Interviewer: The target is a Halobacterial output domain-containing protein from Haloferacales, possibly just one domain of it.

Target sequence: MEASWSSGESTSLAVEILRKIARLEGDDVADLPPLGRTIDVEAVEQVAQTEGTRISFRYLGYEVVVADGQVAINDR

Starting antibody Fv, numbered sequentially along each chain (H: heavy, L: light, target residues unprefixed): VH: QVQLVQSGAEVKKPGASVKVSCKASGYTFTSGVMHWVRQAPGQRLEWMGDINPKEGNTGYNQKFKGRVTITRDTSASTAYMELSSLRSEDTAVYYCARRVGGALDSWGQGTLVTVSS VL: DIVMTQSPLSLPVTPGEPASISCRSRQSLGNDPSNIVLAWYLQKPGQSPQLLIYKVSNRASGVPDRFSGSGSGTDFTLKISRVEAEDVGVYYCFQREQLPYTFGGGTKLEIK

This is the structural model for those sequences.
């Protein structure tokens, strides 16, 4: 059985991260470096679907936290 | 026009504390991160820490952790840096600088803090 | 801490001639310049620092196109194609990739 939400949600997570950071940078998403140059986006999304997981990484000097399917950007 | 105006020069004795203010104007104060950077005479710039004024969360250079406290008053559009247990090597010009996006694009005029016995 | 080392420490230049300033990080800042948070600042005599270049190669607003930045990994360069008198001051590189954020030691550009 293939869950239709998994493919849409995987693209949604990367888009959410990039949109949040584009807003902070004052740039368009298209002008940001691809997130895949920094992390394995597919692997992060797969792990993030597991309840109780927390992943963090740095991208363009921001700390990105993915926990319980939610994205937070620590802008400092 | 973005402006960061800092409090005036201070002369302190070793062991005292100093609190430098940085009043922001010309932009929405909570839209940018405020950094603090110092420069001892003839030395390089040194990053001390920062504050996101919207949420009030801070980060510090561990060299200074325990002695530096960065705060803000959003109603006054003002950030503060307090350095305690002052030593002679803390003599420096202290700058506030705003970051919107990737870089420290606006800087205060600097505040000279002199620590001498 | 990522130590940032600049060379030369002092750079006398005849007006109209090019200048090149090197910044080396002790650790790699990454291999894709578009992902590297490395900036250059100019501190003119008696003034606060001002932003010149951010993210390796992007000129800040109002910065003349005679300034350019490049590099990746551990090696970064600021170039001035034709030095003018208003370019005198101390140039600093700055990394915001890893805490604590660190500046280079500075390069003093002078007119000879």
């Amino acid at each position: 059985m293939e869950a239709s939400w998994s493919s849409g949600e995987s693209t949604s997570l990367a888009v959410e991260i990039l949109r949040k950071i584009a807003r902070l940078e004052g740039d368009d998403v298209a002008d940001l470096p691809p997130l895949g140059r920094t992390i394995d986006v597919e692997a992060v999304e797969q792990v993030a679907q597991t309840e109780g997981t927390r992943i963090s990484f740095r991208y363009l000097g921001y700390e990105v936290v993915v926990a319980d399917g939610q994205v937070a950007i620590n802008d400092r | 026009q973005v402006q960061l105006v800092q409090s005036g020069a201070e002369v302190k004795k070793p062991g005292a504390s100093v609190k430098v203010s940085c009043k922001a104007s010309g932009y929405t104060f909570t839209s940018g991160v405020m950094h603090w950077v110092r420069q001892a005479p003839g030395q390089r710039l040194e990053w001390m820490g920062d504050i996101n004024p919207k949420e009030g969360n801070t980060g510090y250079n561990q060299k200074f952790k325990g002695r530096v406290t960065i705060t803000r008053d959003t109603s006054a559009s003002t950030a503060y840096m307090e350095l305690s247990s002052l030593r002679s090597e803390d003599t420096a010009v202290y700058y506030c600088a705003r970051r919107v996006g990737g870089a420290l694009d606006s800087w205060g005029q600097g505040t000279l803090v002199t620590v001498s016995s | 801490d990522i130590v940032m080392t600049q060379s030369p420490l002092s750079l006398p230049v005849t007006p109209g001639e090019p200048a090149s300033i090197s910044c080396r990080s002790r650790q790699s800042l990454g291999n894709d310049p578009s992902n590297i948070v490395l900036a250059w600042y100019l501190q003119k005599p008696g003034q606060s620092p001002q932003l010149l270049i951010y993210k390796v190669s992007n000129r800040a607003s109002g910065v003349p196109d005679r300034f350019s930045g490049s590099g990746s990994g551990t090696d970064f360069t600021l170039k001035i194609s034709r030095v003018e008198a208003e370019d005198v001051g101390v140039y600093y590189c700055f990394q915001r990739e890893q805490l604590p954020y660190t500046f280079g030691g500075g390069t003093k550009l002078e007119i000879k």

Designer: Every structure and binding verdict here comes from prediction, not measurement.

Interviewer: What does L:R96S + L:Y101F do to the starting design?

Designer: Predicted binding is weaker. Both swaps are in CDR-L3, where one removes a positive charge and the other a hydroxyl group. Neither this design nor the start settles into a reliable pose, so contacts can't explain the drop. The start remains the baseline.

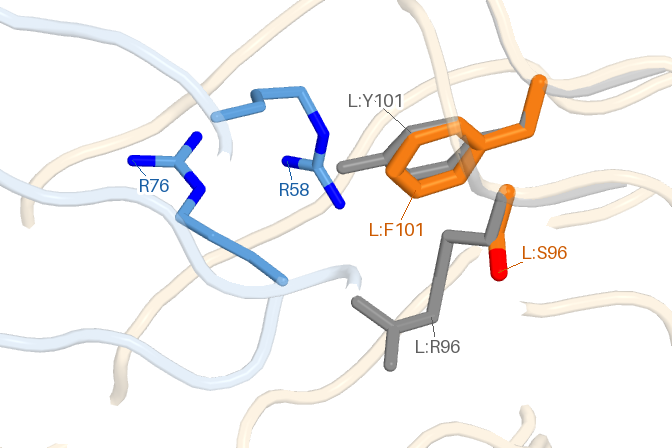
L:R96S + L:Y101F near target R58 and R76, with the old binder laid onto the new pose, old side chains in gray, new ones in orange and target residues in blue. Throughout, dashed lines are the polar contacts of just the one model drawn; the discussion ignores those that don't recur across predictions.

Interviewer: How about H:N52F + L:N35S?

Designer: The calculation disfavors it. A small amide in CDR-H2 becomes an aromatic ring, and another in CDR-L1 shrinks to serine. The placement on the target is still uncertain, so I can't say which swap matters. Neither is kept.

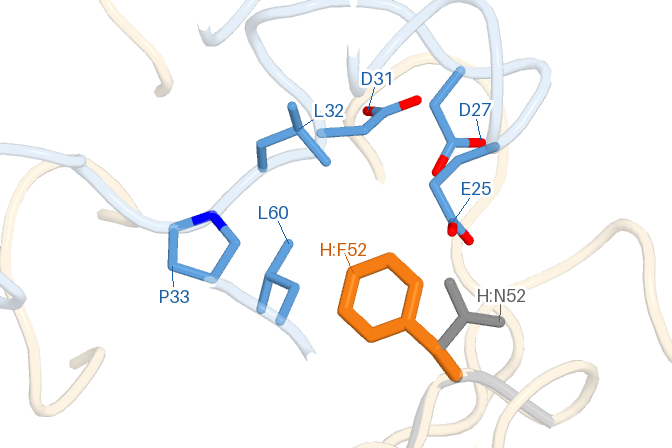
H:N52F with target E25, D27, D31, L32, P33 and L60, the old binder overlaid on the new pose.

Interviewer: And L:K55E + L:R96E?

Designer: Computed binding goes down. These swaps turn positive charges negative in CDR-L2 and CDR-L3. The target is acidic overall, so repulsion is conceivable, but there is no trustworthy pose to check that against. The baseline is unchanged.

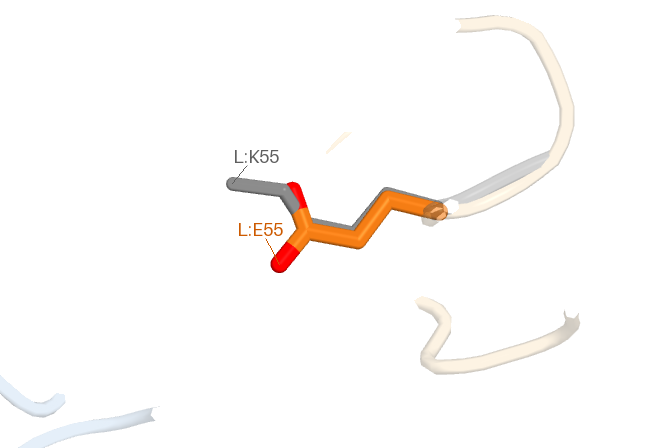
L:K55E, with the old binder overlaid on the new pose and no target residue near enough to draw.

Interviewer: What happens with H:G101S + L:S34E?

Designer: This design is predicted to bind more tightly, and a definite pose emerges where there was none. In CDR-H3, H:S101 makes a backbone-to-backbone hydrogen bond with E25, at the end of a target helix, and also hydrogen-bonds to D27 in the following loop. In CDR-L1, L:E34 only brushes P33, R37 and L60.

Serine is less flexible than glycine and has a hydroxyl suited to an acidic neighbor, so it may help seat the loop. The swaps arrive together, though, and I can't divide the credit. Both go into the new baseline.

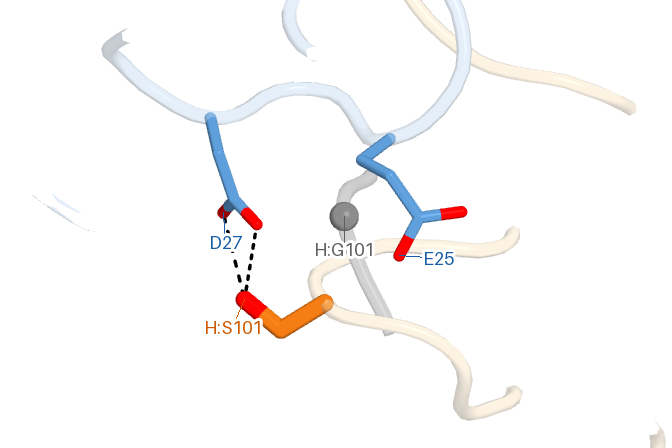
H:G101S beside target E25 and D27, with the old binder superimposed on the new pose.

Interviewer: What about H:D50P on top of that?

Designer: Predicted affinity decreases. H:D50, in CDR-H2, lies close to the target's D75, so removing its negative charge might look helpful. With proline, however, the pose becomes unreliable. The aspartate also has the positive R76 nearby, and proline restricts the backbone and has no amide hydrogen to donate. Either could account for the loss. H:D50 stays.

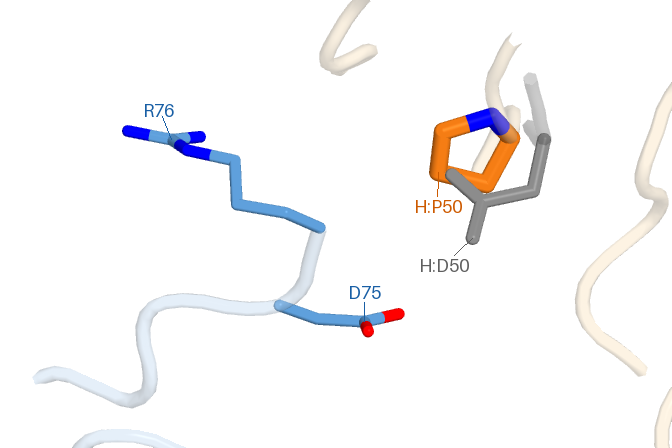
H:D50P with target D75 and R76.

Interviewer: How does H:K54W fare?

Designer: It is favored by the calculation. The CDR-H2 lysine lies against R23 on the target helix, putting like charges together. Tryptophan is neutral and makes only light contact with R23, so relief of repulsion seems a likelier explanation than extra packing. Elsewhere, H:R99 gains a hydrogen bond to the backbone of L24, and L:R96 gains hydrogen bonds to Y62 and the backbone of R76. H:W54 joins the baseline.

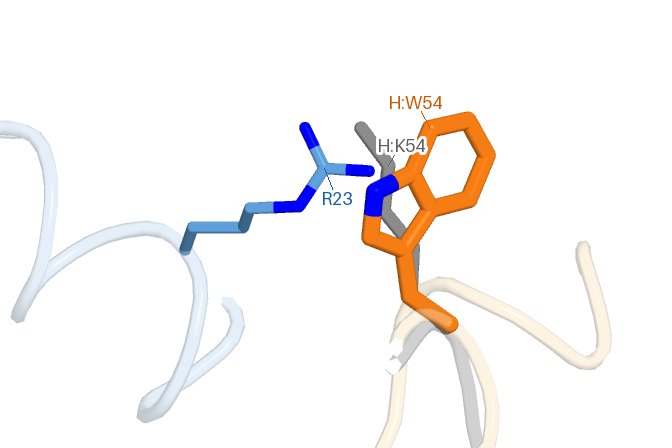
H:K54W next to target R23.

Interviewer: What comes of H:W54G + H:S101G?

Designer: Predicted binding is much weaker. Glycine at H:54 has no consistent contact with the target. At H:101, the hydrogen bonds to E25 and D27 give way to glancing contacts with L24, E25 and Y62. The pose moves, H:N52 and H:N57 come off R76, and H:R99 loses its bond to L24.

New contacts form, including a salt bridge from H:R99 to D75 and hydrogen bonds from L:N35 to T38 and the L60 backbone, but they apparently don't compensate. The glycines may leave both loops too loose. We keep the baseline.

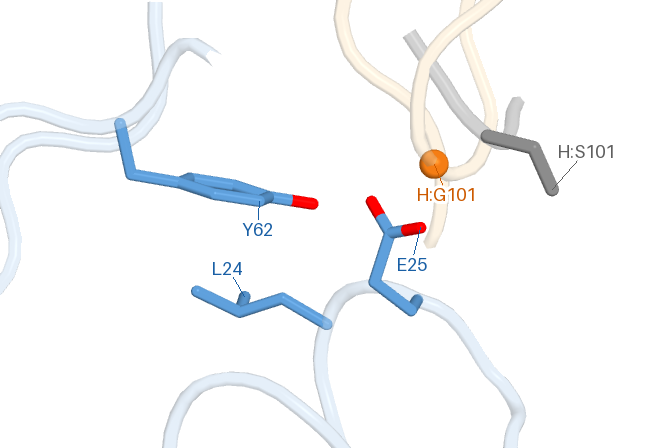
H:S101G with target L24, E25 and Y62, the old binder laid onto the new pose.

Interviewer: What does H:N52Y do?

Designer: Computed binding goes down sharply, even though the residue itself makes more contacts. The asparagine rests against R76, whereas tyrosine lies against L24, D75 and R76 and hydrogen-bonds to the latter two. Its neighbors H:D50 and H:N57 lose their packing with R76, and H:R99 loses its bond to that residue's backbone, despite some gains on the light chain.

My inference is that the large ring disrupts a shared hold on the target's C-terminus. More contacts at one position need not improve the whole interface. H:N52 stays.

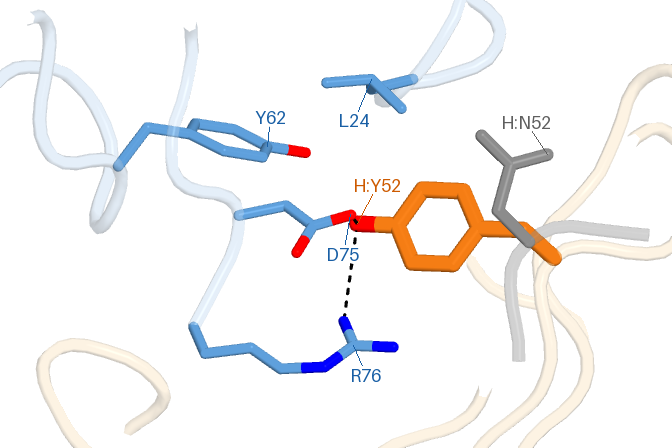
H:N52Y among target L24, Y62, D75 and R76.

Interviewer: And H:S101G + L:V56A?

Designer: The design is predicted to bind more weakly. Glycine keeps the backbone bond with E25 and reaches D27 through its backbone, but the serine hydroxyl is gone. L:56, in CDR-L2, has no lasting target contact as either valine or alanine. Its neighbor L:K55 loses salt bridges to E25 and D27, and H:D50 comes off R76, while H:G32 gains a backbone bond with R23.

This fits a useful role for H:S101, though the valine could matter indirectly by supporting its loop. Neither swap is carried forward.

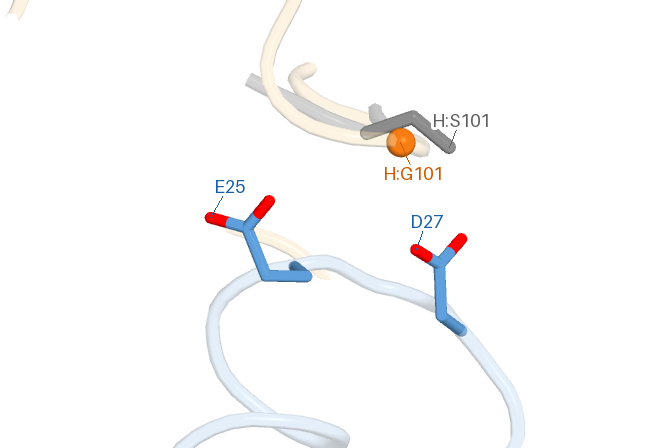
H:S101G beside target E25 and D27.

Interviewer: What is the result of H:R99E?

Designer: Predicted affinity decreases steeply. This CDR-H3 arginine forms a salt bridge with E25 and hydrogen-bonds to Y62 and the backbones of L24 and R76. With glutamate, no dependable pose remains. It can't donate those hydrogen bonds, and it would put a negative charge beside E25, which probably explains the size of the drop. The baseline holds.

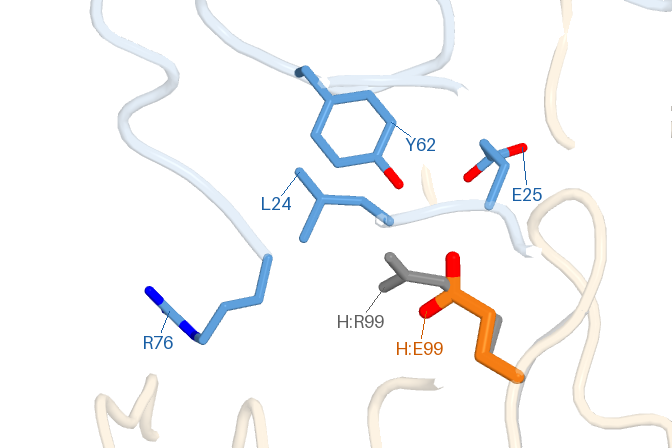
H:R99E laid onto the earlier design's pose, with target L24, E25, Y62 and R76.

Interviewer: How about H:N52G + H:G102D?

Designer: The calculation strongly disfavors it, and the pose is again lost. In the baseline, H:N52 rests on R76, and the backbone of H:G102 in CDR-H3 hydrogen-bonds to E25. One swap deletes a packing side chain, while the other adds bulk and negative charge near E25 and D27. Either could be responsible, and both are dropped.

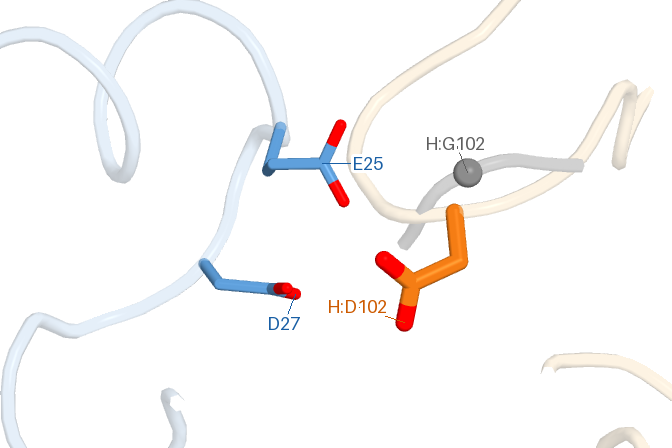
H:G102D placed on the earlier design's pose, near target E25 and D27.

Interviewer: What happens with H:R99H?

Designer: Predicted binding is stronger. Histidine gives up arginine's salt bridge and its bonds to L24, Y62 and R76, and instead lies against E25 and hydrogen-bonds to it. CDR-H1 now engages the end of the helix: H:G32 and H:V33 form backbone-to-backbone bonds with R23 and L24, and the valine also contacts L24. In exchange, H:D50 and H:N52 lose packing with R76, and L:K55 loses its salt bridge to E25.

The shorter side chain may let the heavy chain sit closer while still offering E25 a donor. This becomes the baseline.

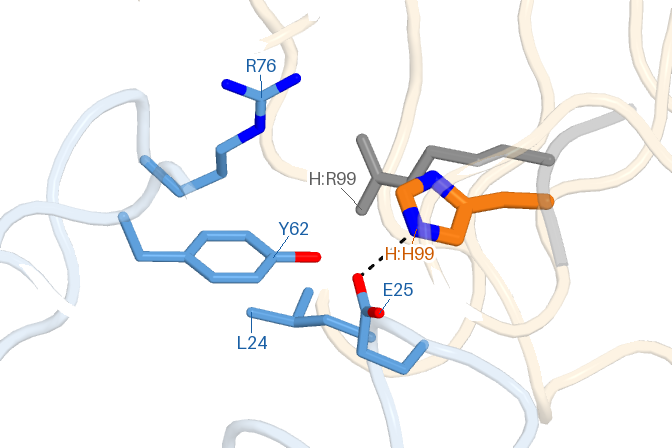
H:R99H with target L24, E25, Y62 and R76.

Interviewer: And H:V33A + L:N35M?

Designer: Computed binding goes up. Alanine keeps the backbone bond with L24 but gives up valine's packing there, and H:H99 now leans on L24. In CDR-L1, the asparagine only grazes T38, Y59 and L60, whereas methionine nestles against P33, R37, Y59 and L60. A flexible, nonpolar side chain suits that largely hydrophobic patch.

In CDR-L3, L:L99 moves from D75 to N74, and L:Y101 gains a hydrogen bond to N74, while L:E34 loses contact with P33. The methionine is a plausible source of the gain, but it isn't tested alone. Both swaps enter the baseline.

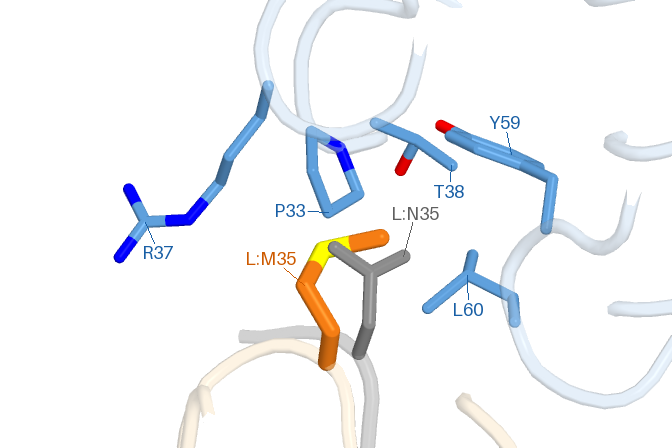
L:N35M with target P33, R37, T38, Y59 and L60.

Interviewer: What does H:H99D + L:E34Y give?

Designer: It is predicted to bind far more weakly, with no reliable pose. Aspartate replaces the histidine that contacts L24 and hydrogen-bonds to E25, and tyrosine removes the salt bridge that L:E34 now makes with R37. The result echoes H:R99E and suggests that an acid is unwelcome beside E25, although the lost bridge may contribute too. The baseline stays.

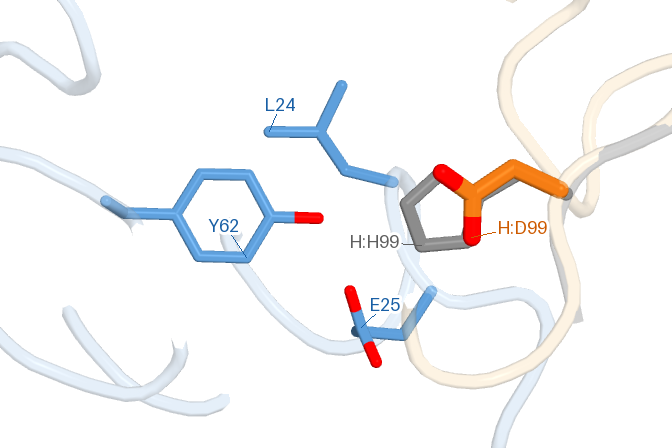
H:H99D overlaid on the earlier design's pose, with target L24, E25 and Y62.

Interviewer: What about H:E55D + H:T58D?

Designer: Predicted affinity is about the same. Both positions are in CDR-H2. At H:55, the shorter aspartate loses glutamate's salt bridge to K20 and finds no regular partner. H:58 bonds to R76 through its backbone, which aspartate does just as threonine does. The K20 bridge may be worth little, as exposed salt bridges often are, or the swaps may offset each other. Neither is adopted.

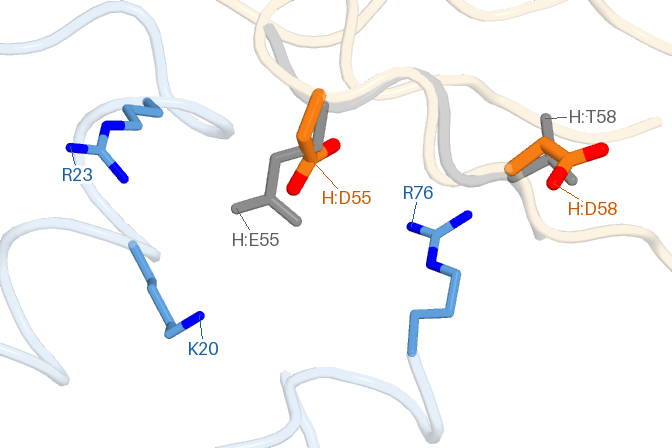
H:E55D + H:T58D with target K20, R23 and R76.

Interviewer: How does L:R96S do by itself on this baseline?

Designer: Predicted binding is weaker. The arginine forms a salt bridge with E25, hydrogen-bonds to the L60 backbone and lies against Y62. Serine is short and uncharged, and just skims L60 and G61. H:H99 also loses contact with L24, and L:L99 and L:Y101 let go of N74, though L:Y101 picks up a bond to R76. The arginine's reach and charge both appear useful, so it stays.

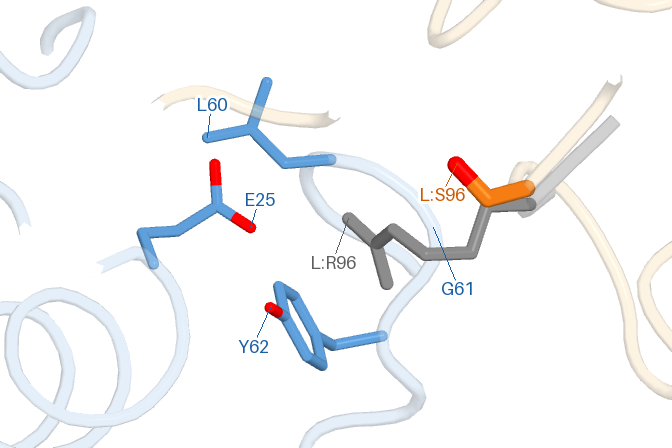
L:R96S with target E25, L60, G61 and Y62.

Interviewer: Which design comes out best overall?

Designer: The one carrying H:V33A + H:K54W + H:R99H + H:G101S + L:S34E + L:N35M. It is predicted to bind far more tightly than the start, and its interface is modelled with confidence.

Its sequence is: VH: QVQLVQSGAEVKKPGASVKVSCKASGYTFTSGAMHWVRQAPGQRLEWMGDINPWEGNTGYNQKFKGRVTITRDTSASTAYMELSSLRSEDTAVYYCARHVSGALDSWGQGTLVTVSS VL: DIVMTQSPLSLPVTPGEPASISCRSRQSLGNDPEMIVLAWYLQKPGQSPQLLIYKVSNRASGVPDRFSGSGSGTDFTLKISRVEAEDVGVYYCFQREQLPYTFGGGTKLEIK

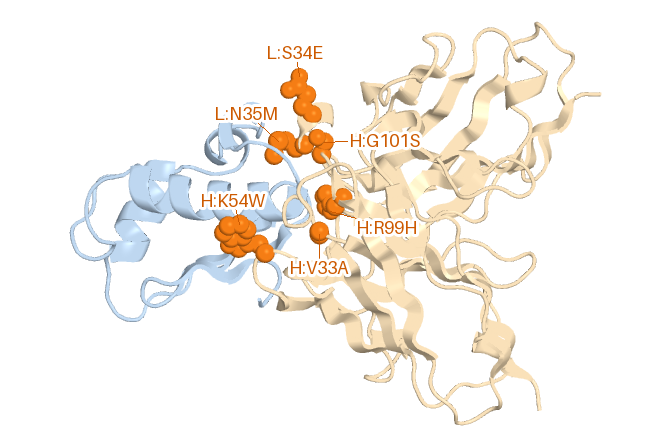
The whole final complex, with the target in pale blue, the binder in pale orange and side chains that differ from the start as orange spheres.

Interviewer: So what does this target want from a binder?

Designer: The predictions favor a close fit around the helix end and loop from R23 to D27, with E25 at the center. H:G32 and H:A33 pair with the target backbone there, and H:S101 and H:G102 hydrogen-bond to E25, with the serine also reaching D27. E25 is best served by a compact donor at H:99, where histidine beats arginine, and by a long positive side chain at L:96. Beside R23, neutral tryptophan at H:54 is preferred to lysine.

Around that center, the best design places methionine at L:35 on the patch formed by P33, Y59 and L60, supported by L:V37. The acidic L:D32 and L:E34 pair with R37, and H:D50 pairs with R76, while L:L99 and L:Y101 hold N74. The bridge from H:E55 to K20 looks less important.

The calculation argues against an acid at H:99, a bulky ring at H:52, proline at H:50 and shortening L:R96 to serine. Designs with glycine at H:52, H:54 or H:101, or aspartate at H:102, also have weaker predicted binding, though that evidence comes only from paired swaps.